# Substitutions in a minibinder against a Triticeae GRF-type domain-containing protein

The target was a GRF-type domain-containing protein from Triticeae: MASSSSSTGARSSSHGGPPGYSPNPSPIPYREQPLAYEPSEDCPCHKKAARWISWSNANPGRRYLTCQRSRVGGCRWWRWIDDPTTPFLCQLLVDLRNAVNNLRRESTQLRGVNADLEMGIEDRSTQNNALRDALRKMKERN

The starting minibinder was: MSSRRFRRELRRKLRRQFVKLLRKNAKDHPPTRADLRRALDVFAYLLADVTDDDDDDDDEEDEELEEELEELVAELLAADEEEERRRRRQ

Here is the predicted structure of the unmutated complex.
Amino acid sequence: MASSSSSTGARSSSHGGPPGYSPNPSPIPYREQPLAYEPSEDCPCHKKAARWISWSNANPGRRYLTCQRSRVGGCRWWRWIDDPTTPFLCQLLVDLRNAVNNLRRESTQLRGVNADLEMGIEDRSTQNNALRDALRKMKERN
Amino acid sequence: MSSRRFRRELRRKLRRQFVKLLRKNAKDHPPTRADLRRALDVFAYLLADVTDDDDDDDDEEDEELEEELEELVAELLAADEEEERRRRRQ
Repeated sequence: MASSSSSTGARSSSHGGPPGYSPNPSPIPYREQPLAYEPSEDCPCHKKAARWISWSNANPGRRYLTCQRSRVGGCRWWRWIDDPTTPFLCQLLVDLRNAVNNLRRESTQLRGVNADLEMGIEDRSTQNNALRDALRKMKERN
Repeated sequence: MSSRRFRRELRRKLRRQFVKLLRKNAKDHPPTRADLRRALDVFAYLLADVTDDDDDDDDEEDEELEEELEELVAELLAADEEEERRRRRQ
């Protein structure tokens, strides 16, 4: 009956964290490193648990602990450390996450379009130079 | 060569979005001091995630946005204090 989603219990998942949001596969600079918090709390592997922030629709901005080795032979233990996100935080942080993702996506697309346009300009310049050379040669024959 | 400029523009757009969303969502759900603290902490995580902390100094526009954010937070804190006083009088 009671799902492992209750805030009082630890759980396992395929990613060593809450469902619906996965940690970045490589470290991303944070204001606080995942192991910098105090007081320390250990996972069942007896190593300091890493502290992360969820970005799921249900729990945006809600911090949780995972096994620091969940991807490399540790355990899949995790638990929430913050209370459920308030209505204000939930709406704000979901909107903010979506805005960040849209800005990242837009910026990546714009960089790709600029690169394609620059290649197209270079190709047309090459074609124009070739045409000018051909016209010059035609004038020299005549 | 455009990477630093791109990240600076992304940071500026992100700060602008945060101010807009904070103002919008505060109307729907007036935040408490605790809400605002958590929102600012989470925004700091987001900012570090999308930008390089090693970027050069803020420009004048970034300072204006930061001031706008500080003013909005102060406004919302004052509103929260006034609402709490009102509830205590009831």

All structures and binding effects described here were predicted by computation, and none was measured experimentally.

## Q17->H and D35->V

The first candidate combined Q17->H in binder helix 1 with D35->V in helix 2, and predicted affinity was far lower than at the start. Valine still lay against target F88 and L89 but could not make the aspartate's hydrogen bond to T86. Position 17 only grazed target A99, before and after. The missing bond may have mattered, but neither substitution was tested alone.

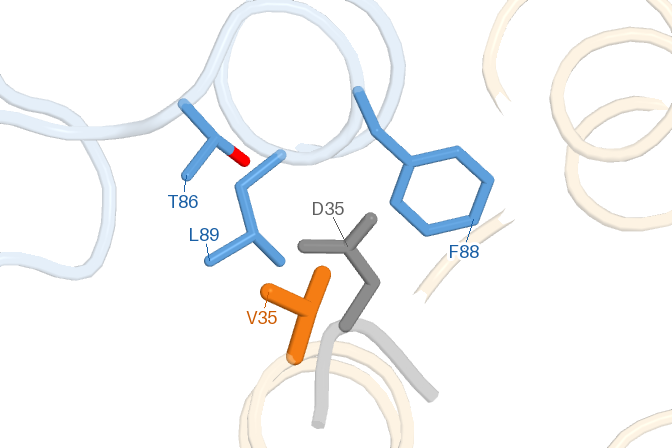
D35->V beside target T86, F88 and L89, with the old side chain gray, the new one orange and target residues blue. The close-ups each come from a single predicted structure, whose polar contacts are dashed; the text follows the consensus of the predictions, so the two can differ.

## L21->K and A26->S

Making L21->K and A26->S in helix 1 of the starting design left predicted affinity about the same. Lysine traded the leucine's contact with target L96 for a salt bridge to D95, while position 26 stayed at the fringe of target F88. Binder R38 lost its bridge to target D82, so gains and losses may have cancelled.

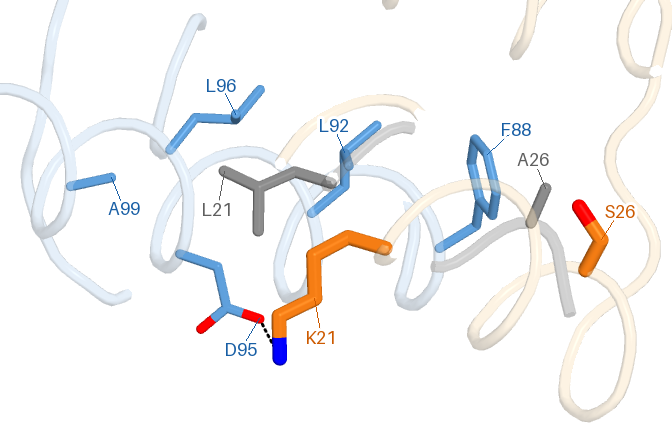
L21->K and A26->S with target F88, L92, D95, L96 and A99.

## A26->S

Alone, A26->S made no appreciable difference to predicted affinity. Serine, like alanine, scarcely reached target F88, and two salt bridges appearing elsewhere brought no evident benefit. The starting design stayed in place.

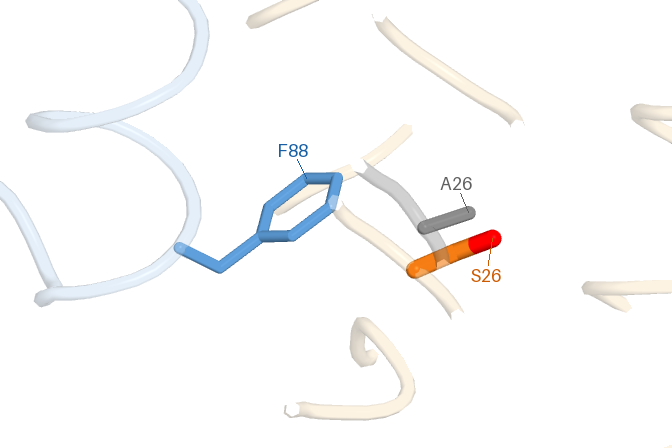
A26->S near target F88.

## S3->E and E83->R

With S3->E in helix 1 and E83->R in helix 3, predicted affinity was higher. Serine had no stable partner, whereas the longer, negatively charged glutamate formed a salt bridge with target R111. Binder K13 and K24 also gained bridges to target E106 and D95, respectively. Position 83 made no lasting target contact in either form, so E3 seemed the likelier contributor, though it was not isolated. Both substitutions were carried forward in the best design so far.

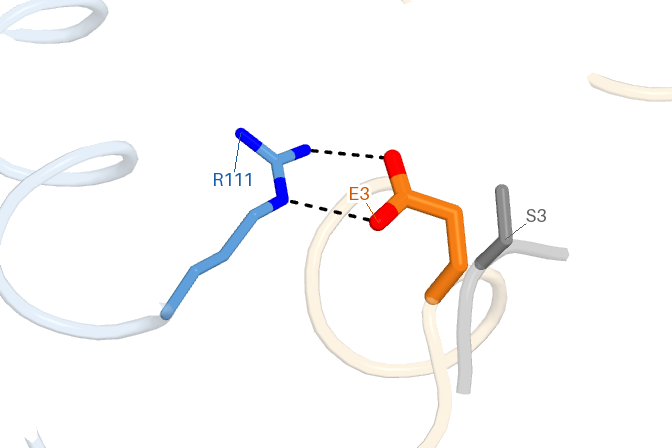
S3->E beside target R111.

## M1->L and R7->N

Predicted affinity held level when M1->L and R7->N were added near the binder's N terminus. Position 1 lost a backbone hydrogen bond to target N114. Asparagine formed a hydrogen bond to target R111, where arginine had put two positive charges close together, and this perhaps offset the loss. Neither substitution was kept.

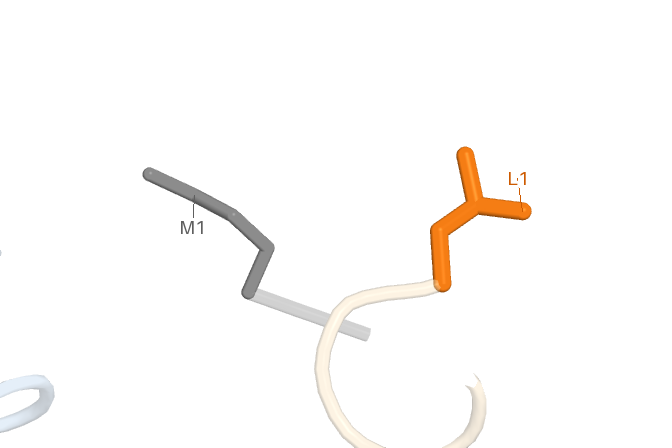
M1->L, with the old binder laid onto the new pose and no target residue close enough to draw.

## V42->L

The helix 2 substitution V42->L gave essentially unchanged predicted affinity. Valine had touched target W55 and L93, and leucine kept only L93. A new contact between binder Y45 and target I53 may have compensated.

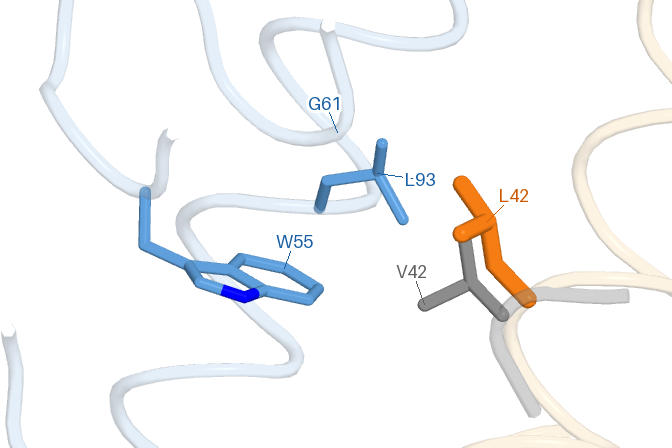
V42->L with target W55, G61 and L93.

## L21->K

Tried by itself on the best design so far, L21->K was neutral for predicted affinity. Lysine rested against target D95, this time without a salt bridge, and gave up L96. That hydrophobic contact therefore appeared dispensable.

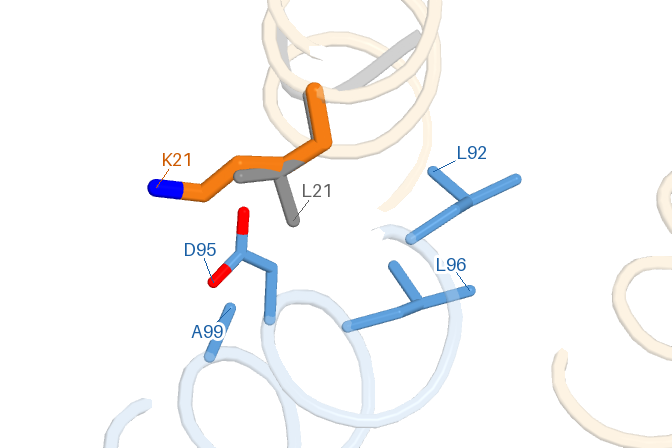
L21->K with target L92, D95, L96 and A99.

## F6->L

After F6->L in helix 1, predicted affinity was much as before. The smaller leucine retained target L110 and R111 but no longer reached N114, suggesting that an aliphatic side chain could stand in for the ring.

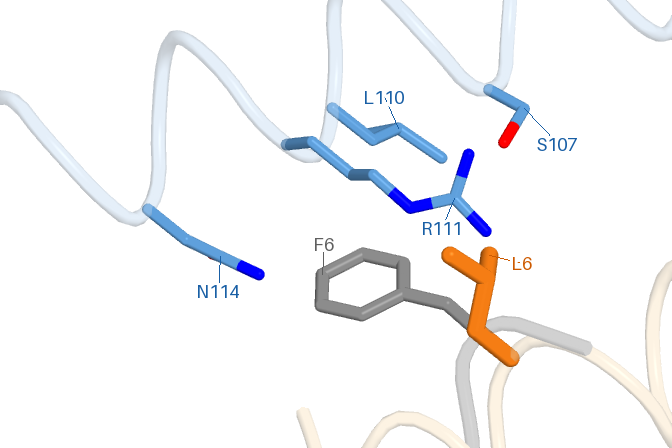
F6->L with target S107, L110, R111 and N114.

## Q17->N and N25->L

Pairing Q17->N with N25->L in helix 1 sent predicted affinity far lower. Leucine preserved the packing against target F88, Q91 and L92 but lacked the amide that had hydrogen-bonded to D95. Binder K24 lost its bridge to D95 as well, while the shortened residue 17 still met target A99. Depriving a carboxylate of two partners could be costly, although Q17->N may also have been responsible.

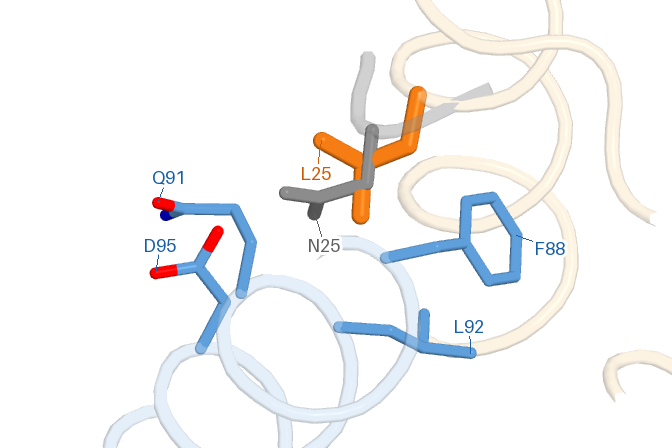
N25->L with target F88, Q91, L92 and D95.

## V42->I and V73->A

The candidate carrying V42->I and V73->A roughly matched the best design so far in predicted affinity. Isoleucine, beta-branched like valine, kept both target W55 and L93. Position 73, in helix 3, had no persistent target contact either way.

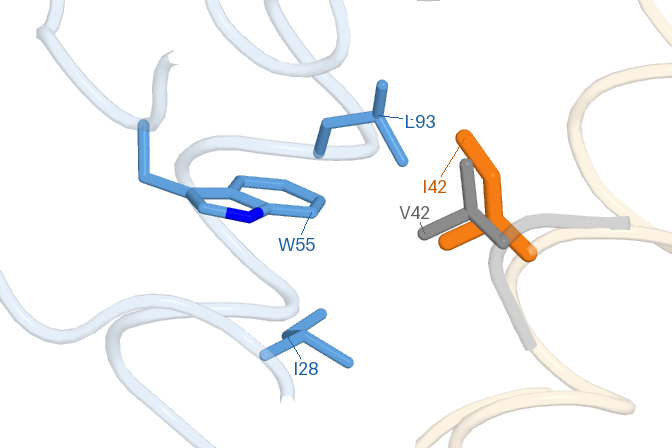
V42->I with target I28, W55 and L93.

## L22->N and R38->A

Together, L22->N in helix 1 and R38->A in helix 2 lowered predicted affinity. The polar asparagine contacted target L92 in place of F88, and alanine kept target L89 but lost the arginine's salt bridge to D82. Three other binder residues also lost contacts. Poorer hydrophobic cover of F88 was a plausible cause, but the two effects could not be separated.

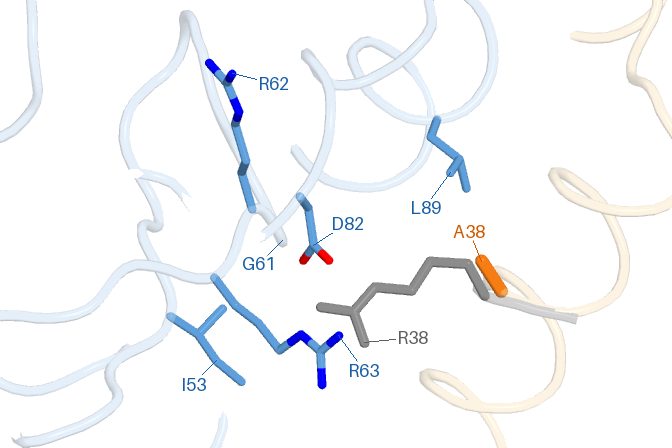
R38->A with nearby target residues including R62, D82 and L89.

## E3->D

Shortening the helix 1 acid through E3->D hardly moved predicted affinity. Aspartate maintained the salt bridge to target R111, so charge seemed to count for more than reach.

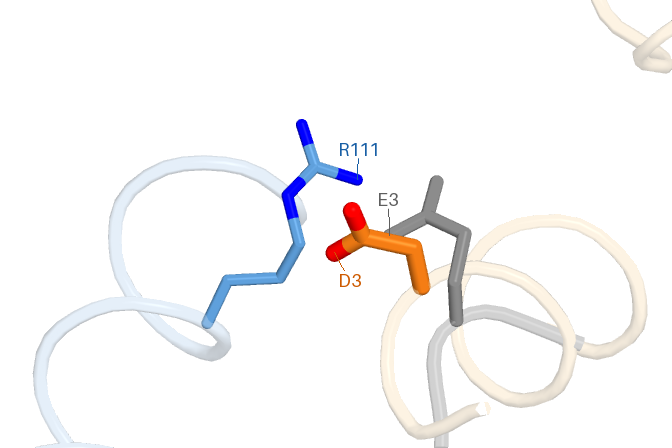
E3->D beside target R111.

## L36->Q

The single substitution L36->Q in helix 2 produced lower predicted affinity. Leucine had only brushed target F88, and glutamine made no stable target contact, so direct packing explained little. The bridge from binder K24 to target D95 also disappeared. Possibly the leucine helped hold the binder's helices in position.

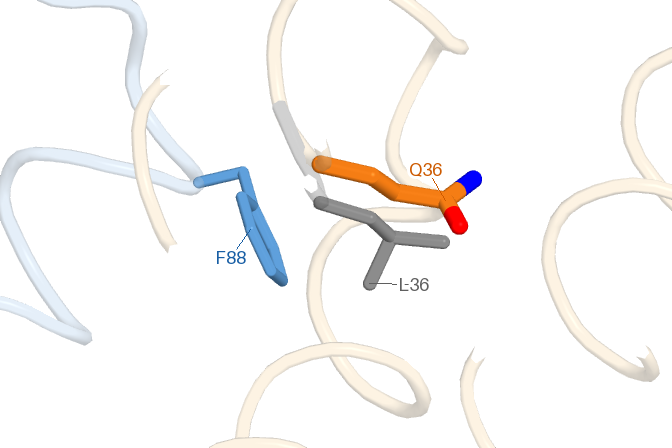
L36->Q near target F88.

## D28->L and L46->W

When D28->L at the end of helix 1 accompanied L46->W in helix 2, predicted affinity came out lower. Tryptophan added target W55, R97 and V100 to the leucine's partners, I28 and L96. Meanwhile, position 28 lost its marginal contact with target Q91, and binder H29 lost its hydrogen bond to that residue. Either this loss or the bulk of the indole might have outweighed the wider packing.

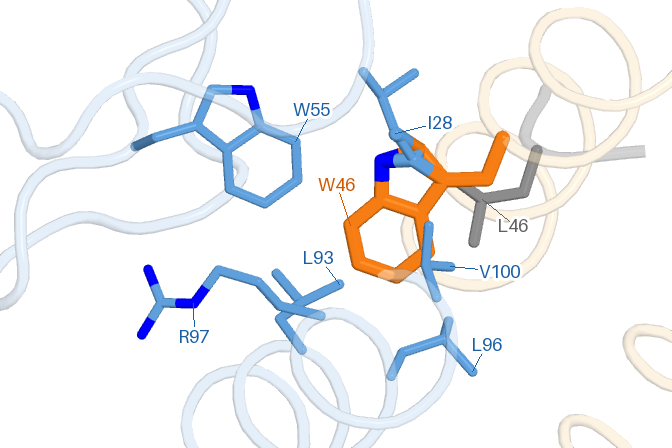
L46->W with target I28, W55, L93, L96, R97 and V100.

## Q17->N and L22->F

Combining Q17->N with L22->F in helix 1 gave far lower predicted affinity. Phenylalanine kept target F88 and added L92, but asparagine only skimmed target A99, where glutamine had packed. Binder K13 also lost its bridge to target E106. This was the third steep drop involving Q17, which cast suspicion on replacing it, though each case included a second substitution.

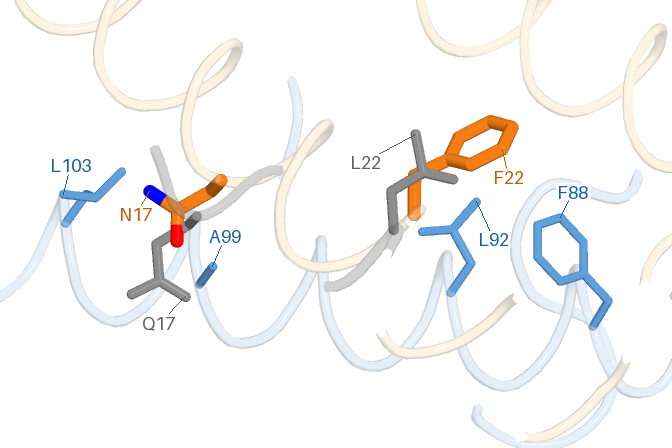
L22->F and Q17->N with target F88, L92, A99 and L103.

## R38->E

Reversing a helix 2 charge with R38->E left predicted affinity about where it was. Glutamate stayed against target L89 but lost the interaction with D82, implying that the arginine's salt bridge contributed little overall.

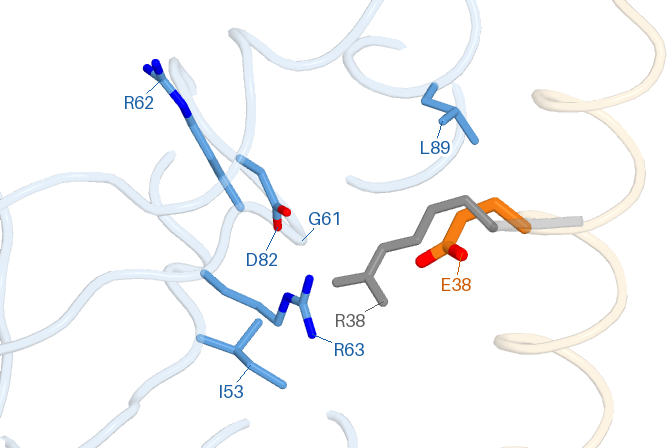
R38->E with target I53, G61, R62, R63, D82 and L89.

## R38->K and Y45->M

The helix 2 pair R38->K and Y45->M also had little effect on predicted affinity. Lysine retained target L89 without bridging to D82. Methionine gave up the tyrosine's packing against target Y30 and made only glancing contact with P29 and R31. Neither original side chain appeared essential, and the best design so far was unchanged.

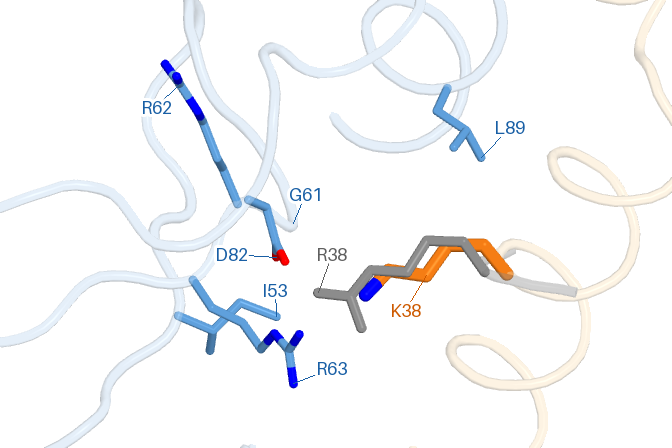
R38->K among target residues including R62, D82 and L89.

## D49->V

With D49->V in helix 2, predicted affinity was far higher. Aspartate had touched target P29 and formed a salt bridge with R104. Valine surrendered that bridge and settled against I28, P29 and R31 in a target loop, where the isoleucine, proline ring and arginine's aliphatic stem probably suited a nonpolar neighbour better. Binder L10 and Y45 gained contacts with target S107 and I53, respectively, while Q17 lost its packing on target A99. The substitution was kept.

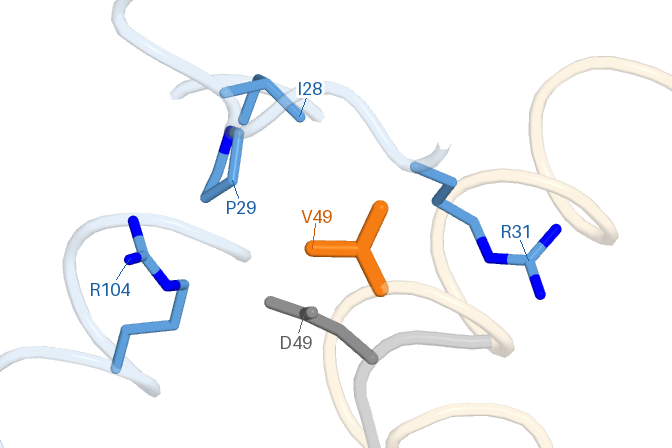
D49->V with target I28, P29, R31 and R104.

## The design with S3->E, D49->V and E83->R

The best design overall carried these three substitutions and had far higher predicted affinity than the start, with a confidently modelled interface.

Its sequence was: MSERRFRRELRRKLRRQFVKLLRKNAKDHPPTRADLRRALDVFAYLLAVVTDDDDDDDDEEDEELEEELEELVAELLAADEERERRRRRQ

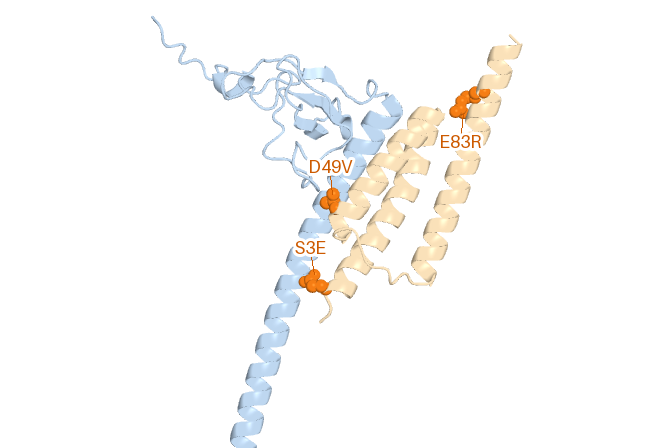
The final complex, with the target pale blue, the binder pale orange and side chains differing from the start as orange spheres.

The predictions favored a hydrophobic binder face bordered by polar partners. In helix 1, F6, L10, L14 and F18 followed the target helix from N114 back to L96. Binder L22, N25, H29, P31 and D35 surrounded target F88, while V42 and L46 covered target W55 and its neighbours. The clearest preference was for nonpolar valine over aspartate at binder position 49, even at the price of a salt bridge. Either acid at position 3 suited target R111, and positions 6, 21, 38, 42 and 45 tolerated some change.

The predictions argued against making binder L36 polar. More tentatively, because the evidence came from paired substitutions, they favored retaining Q17, whose contacts did not explain its apparent importance, along with D28, the hydrogen-bonding N25 and D35, and leucine at 22 and 46. Larger aromatic rings at those two leucine positions added contacts, but only in candidates with lower predicted affinity.